Researcher: The target is a YCII-related domain-containing protein from Actinomycetes.

Target sequence: MSQYLILLYEDEGAYANAGQDVMNEVLQAHTTFGEKNASAVQGGNGLEPTGSATSIRSDGAGGFTVTDGPFAETKEALGGYYLVDAADLDEAIAIAKQVPARFGGVEVRPIMVFS

Starting nanobody, numbered sequentially along the chain: EVQLVESGGGLVQPGGSLRLSCAASGFTFSKSWMSWVRQAPGKGLEWVATIKPDGDKKDYVDSVKGRFTISRDNAKKSLYLQMNSLRAEDTAVYYCAKLSGFIPIIDYRGQGTLVTVSS

Modelled complex:
């Protein structure tokens, strides 16, 4: 078994403009995903809006630049994640295809395993 | 740490009423979308209702529309579900759930409160 992050990148503005019916459909879809994949899913959360993010970069001289907002400004921003166990990448991708991403998509990233 | 504590469940006859409560702590309740979800015996979780942070918009699964009312009191950090005209199919453990972020992913943490509708 290996671990994978499934990173949700979605259009925050699209969710802000979505009606309650769309929000409830997405809520239900995530609930169904978690139930269908309970044995594989080890964790997951929605993240606070990108306006709450803080980005920190080294300035190359022993200091830091600290700025409000996400690390990269993108139309589809990181908005949530799932942590999953899967036998291999193909299984992780099969699980990730079930994740609802109404206004974006997901990235599957293998997690380094220490033994 | 986030805590959600549900109460108010019990045994009630069909056609009866119950009011569920959820006491919240460990987060800014007044800025959070809140939901009720339920799990009937041997079934998966079902979304029941959602309420906007300021309480001015509410939505419900079709099977409870007109019978259930979600509400909140931001000063008391409390979420409520008034359940009227209860039916046997409403029998479930009811959970209070915090939504966070712009993607509506449920993060629920309580033990739930059991509602049994039986004659």
């Amino acid at each position: 078994m290996s671990q994978y992050l499934i990173l949700l990148y979605e259009d925050e503005g699209a969710y802000a403009n979505a009606g309650q019916d769309v929000m409830n459909e997405v809520l239900q879809a995530h609930t169904t995903f978690g139930e269908k994949n309970a044995s594989a899913v080890q964790g997951g959360n929605g993240l606070e809006p990108t306006g709450s993010a803080t980005s920190i970069r080294s300035d190359g001289a022993g200091g830091f630049t600290v700025t409000d907002g996400p690390f990269a400004e993108t139309k589809e921003a990181l908005g949530g994640y799932y942590l999953v166990d899967a036998a291999d990448l193909d299984e992780a991708i099969a699980i990730a295809k079930q994740v609802p991403a109404r206004f974006g998509g997901v990235e599957v990233r293998p997690i380094m395993v220490f033994s | 740490e986030v805590q959600l504590v549900e109460s108010g469940g019990g045994l009630v006859q069909p056609g009866g009423s119950l009011r569920l409560s959820c006491a919240a702590s460990g987060f800014t309740f007044s800025k959070s979308w809140m939901s009720w979800v339920r799990q009937a015996p041997g079934k998966g979780l079902e979304w029941v209702a959602t309420i906007k942070p300021d309480g001015d918009k509410k939505d419900y699964v079709d099977s409870v529309k007109g019978r259930f009312t979600i509400s909140r009191d931001n000063a008391k950090k409390s979420l409520y579900l008034q359940m009227n005209s209860l039916r046997a199919e409403d029998t479930a453990v009811y959970y209070c759930a915090k939504l966070s972020g712009f993607i509506p992913i449920i993060d629920y943490r309580g033990q739930g409160t059991l509602v049994t509708v039986s004659s």

Modeller: Every structure and binding outcome here is computed, and none is measured.

Researcher: In the binder's CDR3, F102 touches target E10, E12, Y15, L78 and G79, P104 meets target Y15, M23, V26 and L27, and I106 also meets L27. Is F102Y/P104D/I106P tolerated without loss of affinity?

Modeller: No, predicted affinity falls sharply, with no reliable pose. Aspartate beside a hydrophobic surface may be costly, and a new proline may distort the loop, but their effects aren't separable.

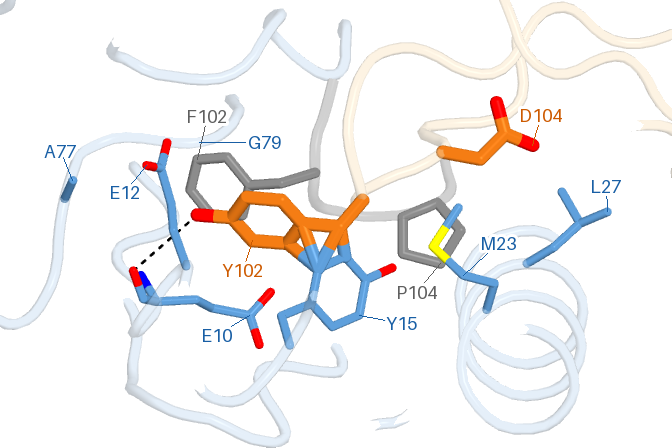
F102Y and P104D near target E10, Y15 and M23, with old side chains gray, new ones orange and target residues blue. The close-ups each come from a single predicted structure, whose polar contacts are dashed; the description keeps to bonds found in a majority of the models.

Researcher: Binder G101 forms a backbone hydrogen bond with target L47. Is G101M predicted to strengthen or weaken binding?

Modeller: To strengthen it, so this becomes the template. Methionine rests against target P49. The added nonpolar contact probably outweighs losing that bond and another between binder S100 and target G46.

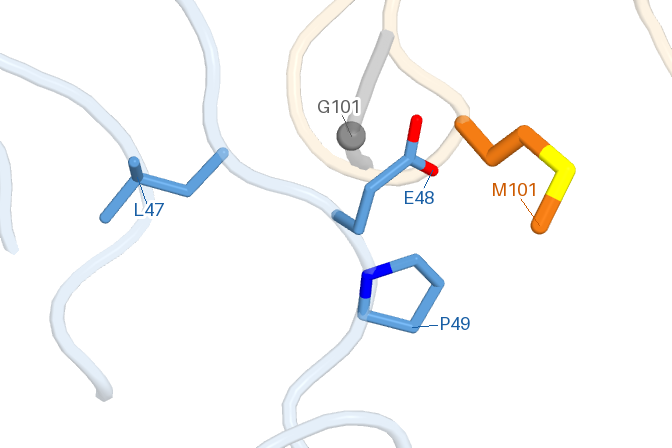
G101M beside target L47, E48 and P49.

Researcher: Binder I103 contacts target L8, E10, Y15, H30 and G79. Would I103V hurt the grip?

Modeller: No, predicted binding holds steady. The shorter valine loses only target L8, suggesting that contact is dispensable. The template keeps isoleucine.

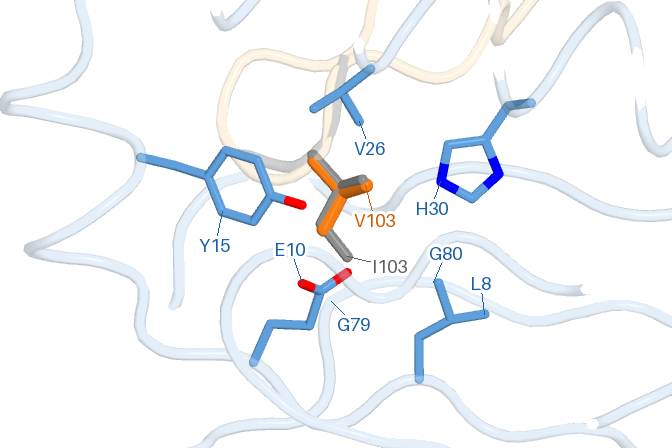
I103V among target L8, E10, Y15 and H30.

Researcher: What happens with S100T/F102H/I103V? Binder S100 touches target G46, while F102 and I103 share target E10, Y15 and G79.

Modeller: Predicted binding gets much weaker, without a dependable pose. Valine alone is tolerated, so suspicion falls on the other substitutions or the combination.

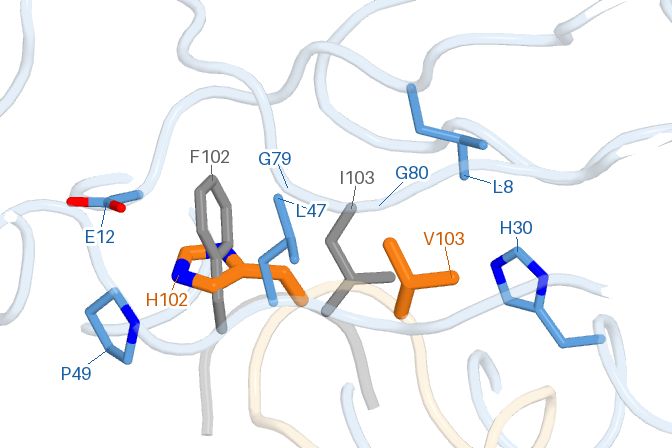
F102H and I103V near target E12, H30 and P49.

Researcher: Binder K57, in CDR2, grazes target Q20, S100 meets target G46, and I103 reaches target L8 and H30. Is K57H/S100Y/I103F a stronger binder?

Modeller: No, it's predicted to be far weaker, and its placement is uncertain. Two new aromatic rings may crowd CDR3 against the target's strands.

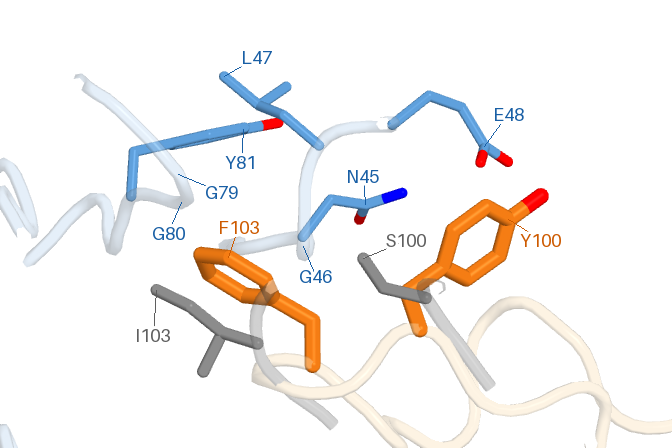
I103F and S100Y laid onto the template's pose near target G46 and G79.

Researcher: Binder K58 skims target Q20, M101 touches target P49, and I105 lies against target H30, N45 and G46. Is K58I/M101G/I105N tolerated?

Modeller: No, much of the predicted affinity is lost, and no clear pose emerges. It removes the helpful methionine and makes position 105 polar, and either could contribute.

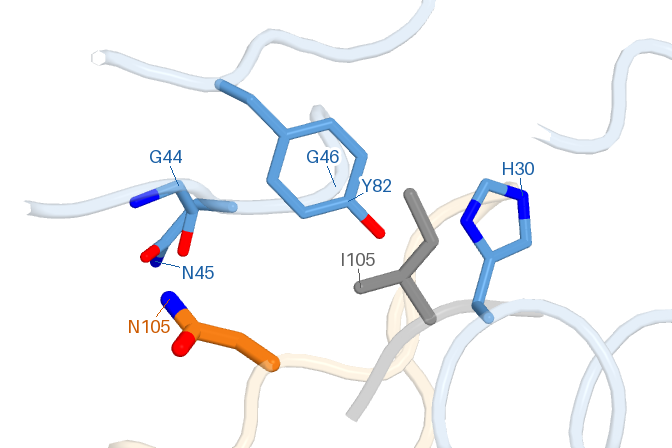
I105N overlaid on the template's pose near target H30, N45 and G46.

Researcher: Binder T50, in CDR2, hydrogen-bonds to target Q20 and N24. P104 touches target Y15, M23 and V26, and I105 target H30. Does T50H/P104Y/I105L strengthen or weaken binding?

Modeller: It's predicted to weaken it greatly. With no trustworthy pose, I can only suggest that the larger rings disrupt hydrogen bonding or fit poorly against the helices.

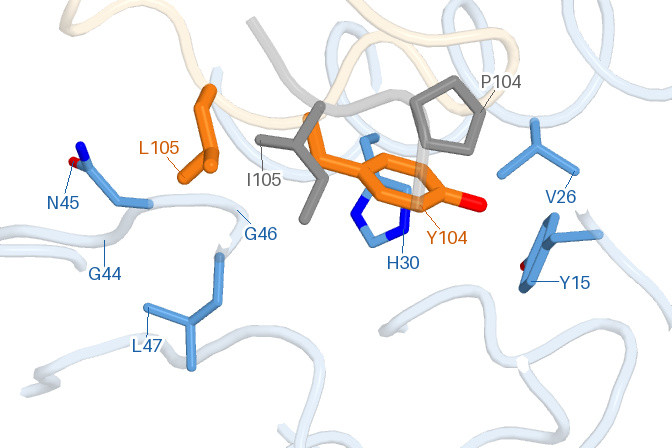
P104Y and I105L placed on the template's pose near target Y15, V26 and H30.

Researcher: Binder D107 sits near the similarly charged target E48, while P104 and I105 contact target residues including V26 and H30. Would P104I/I105S/D107T hurt the grip?

Modeller: Yes, modelled binding weakens severely and the pose is unresolved. Any relief from charge repulsion may be outweighed by lost packing at 105 or a reshaped loop.

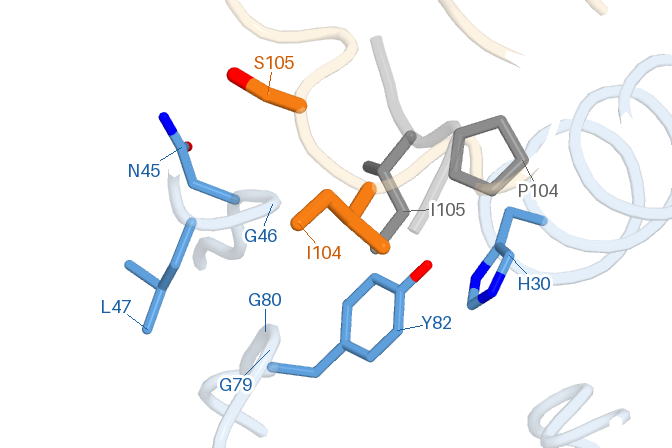
P104I and I105S laid onto the template's pose near target H30, N45 and Y82.

Researcher: Binder S100 lies against target G46. What happens with S100T alone?

Modeller: Predicted binding gets much weaker, with no convincing pose. There may be no room for an extra methyl group beside that strand. This could also account for the S100T/F102H/I103V round.

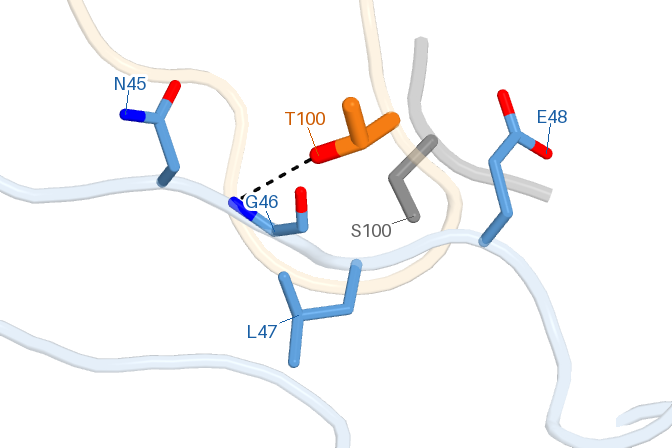
S100T beside target N45, G46 and L47.

Researcher: Binder D59, in CDR2, touches target Q20 and hydrogen-bonds to N24, but lies near the target's acidic D21. Is D59S a stronger binder?

Modeller: No, it's computed to be far weaker and cannot be placed reliably. Serine removes the repulsion but may be too short to keep the hydrogen bond.

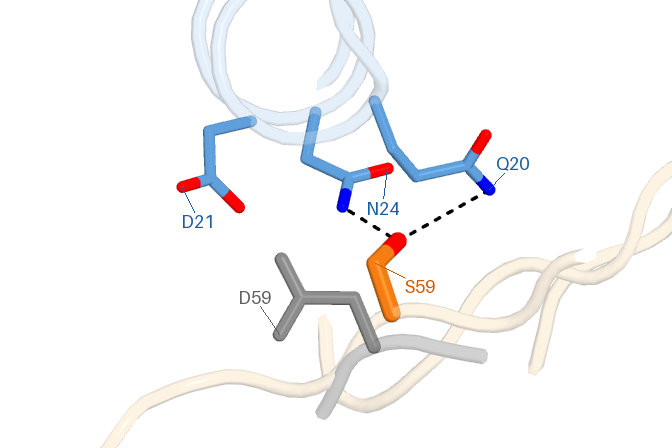
D59S near target Q20, D21 and N24.

Researcher: Binder F102 contacts target E10, E12, Y15, P49, A77 and G79. Is F102T tolerated?

Modeller: No, predicted affinity drops steeply, leaving no credible pose. A small, branched side chain probably cannot cover the surface that the ring does.

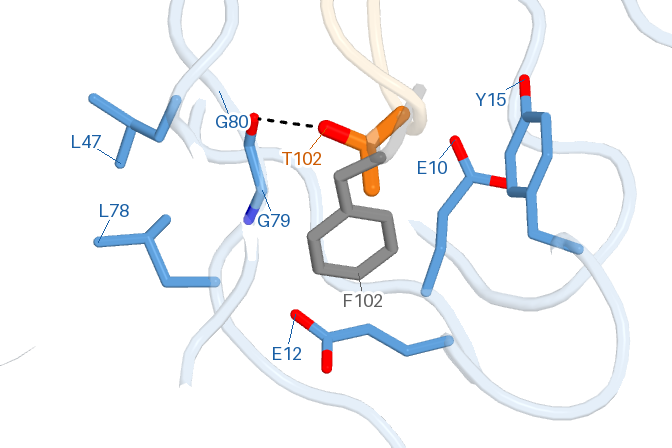
F102T near target E10, E12 and Y15.

Researcher: Binder L99, in CDR3, leans on target L27. Does L99Y strengthen or weaken binding?

Modeller: It's predicted to weaken it greatly, with no settled pose. Tyrosine's bulk or its hydroxyl may be awkward at this hydrophobic spot.

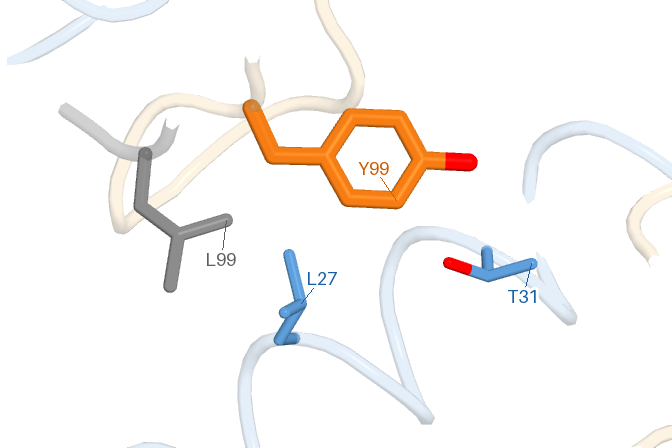
L99Y beside target L27 and T31.

Researcher: Binder K57 brushes target Q20, D59 bonds to target N24, and I103 nestles against target L8 and H30. Would K57A/D59F/I103L hurt the grip?

Modeller: Yes, predicted binding is far weaker and the pose uncertain. As with D59S, losing the aspartate may matter, though the other substitutions could contribute.

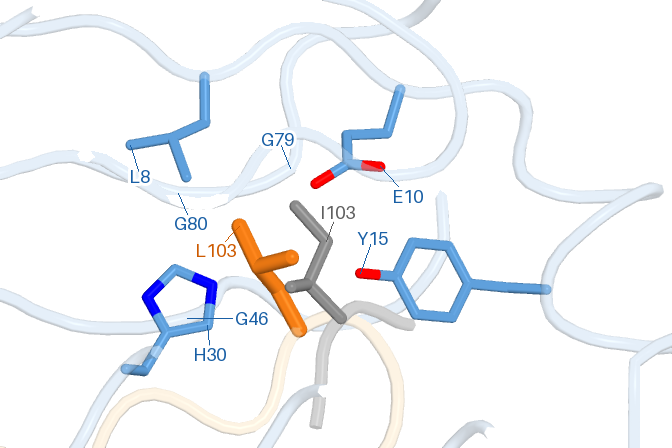
I103L among target L8, E10, Y15 and H30.

Researcher: What happens with F102H/P104M/D107S? Binder F102 covers the target's E10, Y15 and P49 region, P104 touches target Y15, M23 and V26, and D107 neighbours target E48.

Modeller: Predicted binding improves, making this the template. H102 contacts target E12, E48 and P49 and hydrogen-bonds to the L47 backbone. M104 keeps proline's partners and adds target L27, while S107 hydrogen-bonds to target N45. The pose shifts, bringing binder framework L45 onto target L27. Better packing, new hydrogen bonds and less repulsion may all help, but none is isolated.

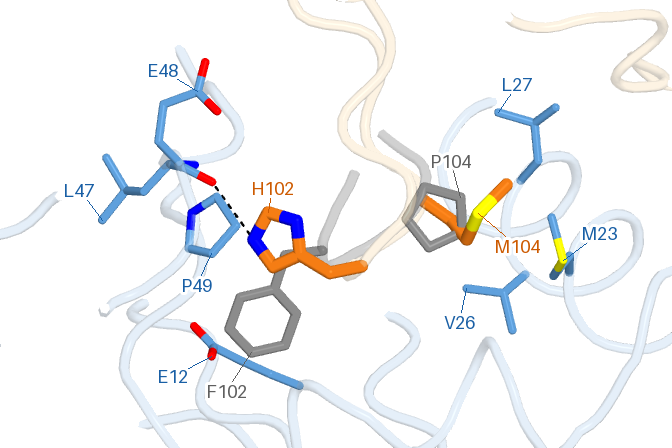
F102H and P104M near target E12, M23, L27 and L47.

Researcher: Binder S100 now only grazes target G46 and L47, M104 covers the target's M23 and L27 patch, and I105 meets target H30, N45 and G46. Is S100G/M104I/I105S a stronger binder?

Modeller: No, it's predicted to be much weaker, lacking a reliable pose. Glycine may loosen the loop while the other substitutions sacrifice packing.

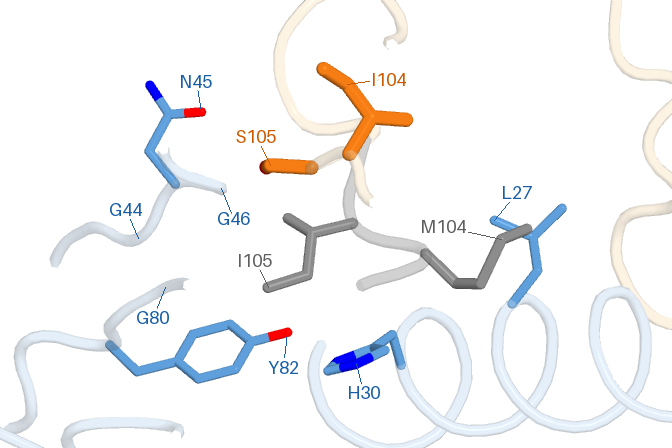
M104I and I105S overlaid on the template's pose near target L27, H30 and Y82.

Researcher: Binder H102 bonds to target L47, I103 touches target L8, E10 and G79, and I105 still meets target H30, N45 and G46. Is H102K/I103M/I105Y tolerated?

Modeller: No, computed affinity falls heavily, with no dependable placement. Lysine may not reproduce histidine's hydrogen bond, and tyrosine may overfill the space at 105.

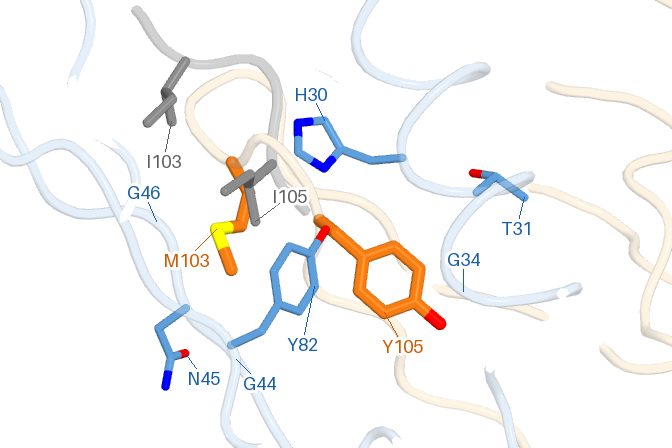
I105Y and I103M near target H30, N45 and Y82.

Researcher: Binder W33, in CDR1, has no consistent target contact, L99 scarcely reaches target L27, and I105 sits on target H30, N45 and G46. Does W33S/L99F/I105M strengthen or weaken binding?

Modeller: It's predicted to strengthen it, and becomes the template. S33 hydrogen-bonds to target E48, F99 presses against target L27, and M105 contacts target H30, G44, N45 and Y82. Some framework contacts with target Q20 disappear. Flexible methionine may suit the space between helix and strands, though credit can't be divided. Since F99 is accommodated, the L99Y loss may reflect the hydroxyl or the earlier template more than ring size.

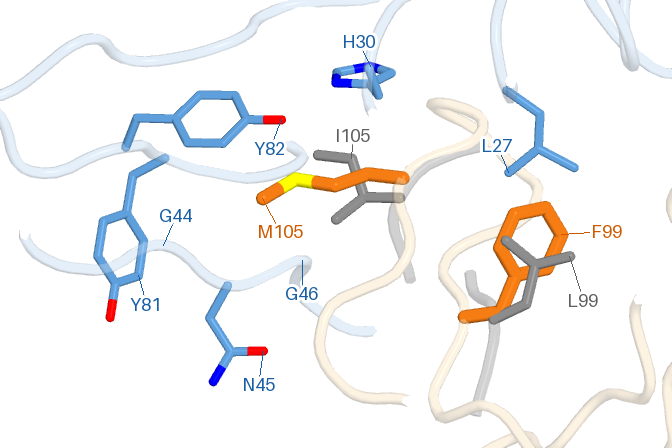
I105M and L99F near target L27, H30, G44 and Y82.

Researcher: Which design is best overall?

Modeller: The one carrying W33S/L99F/G101M/F102H/P104M/I105M/D107S. It's predicted to bind far better than the start, with a confidently modelled interface.

Final sequence: EVQLVESGGGLVQPGGSLRLSCAASGFTFSKSSMSWVRQAPGKGLEWVATIKPDGDKKDYVDSVKGRFTISRDNAKKSLYLQMNSLRAEDTAVYYCAKFSMHIMMISYRGQGTLVTVSS

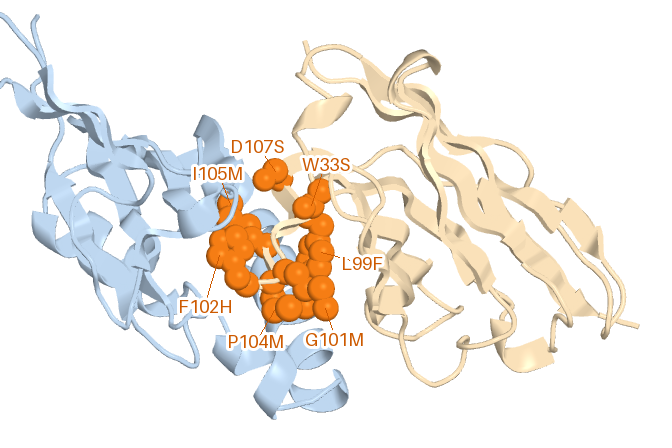
The final complex, with the target pale blue, the binder pale orange and the substituted side chains as orange spheres.

Researcher: What does this target want from a binder?

Modeller: The predictions favor a largely hydrophobic CDR3. Binder F99, M101, M104 and I106 cover the target's helical patch around M23 and L27, with M101 now touching M23. M105 bridges target H30 and the strands. Position 103 suits isoleucine, or valine in an earlier template.

Around that core, they favor hydrogen bonding, from histidine at 102 and small serines at 33, 100 and 107, to the target's N45 to E48 stretch. Binder framework residues L45 to W47, V61 and D62 line the target's Q20 to T31 helix.

They disfavor S100T, D59S, F102T and L99Y, each tried alone on an earlier template. Polar or aromatic residues at 104 and 105 also look risky, though that evidence comes only from combinations. Context appears to matter, since F102H features in both a large predicted loss and a gain.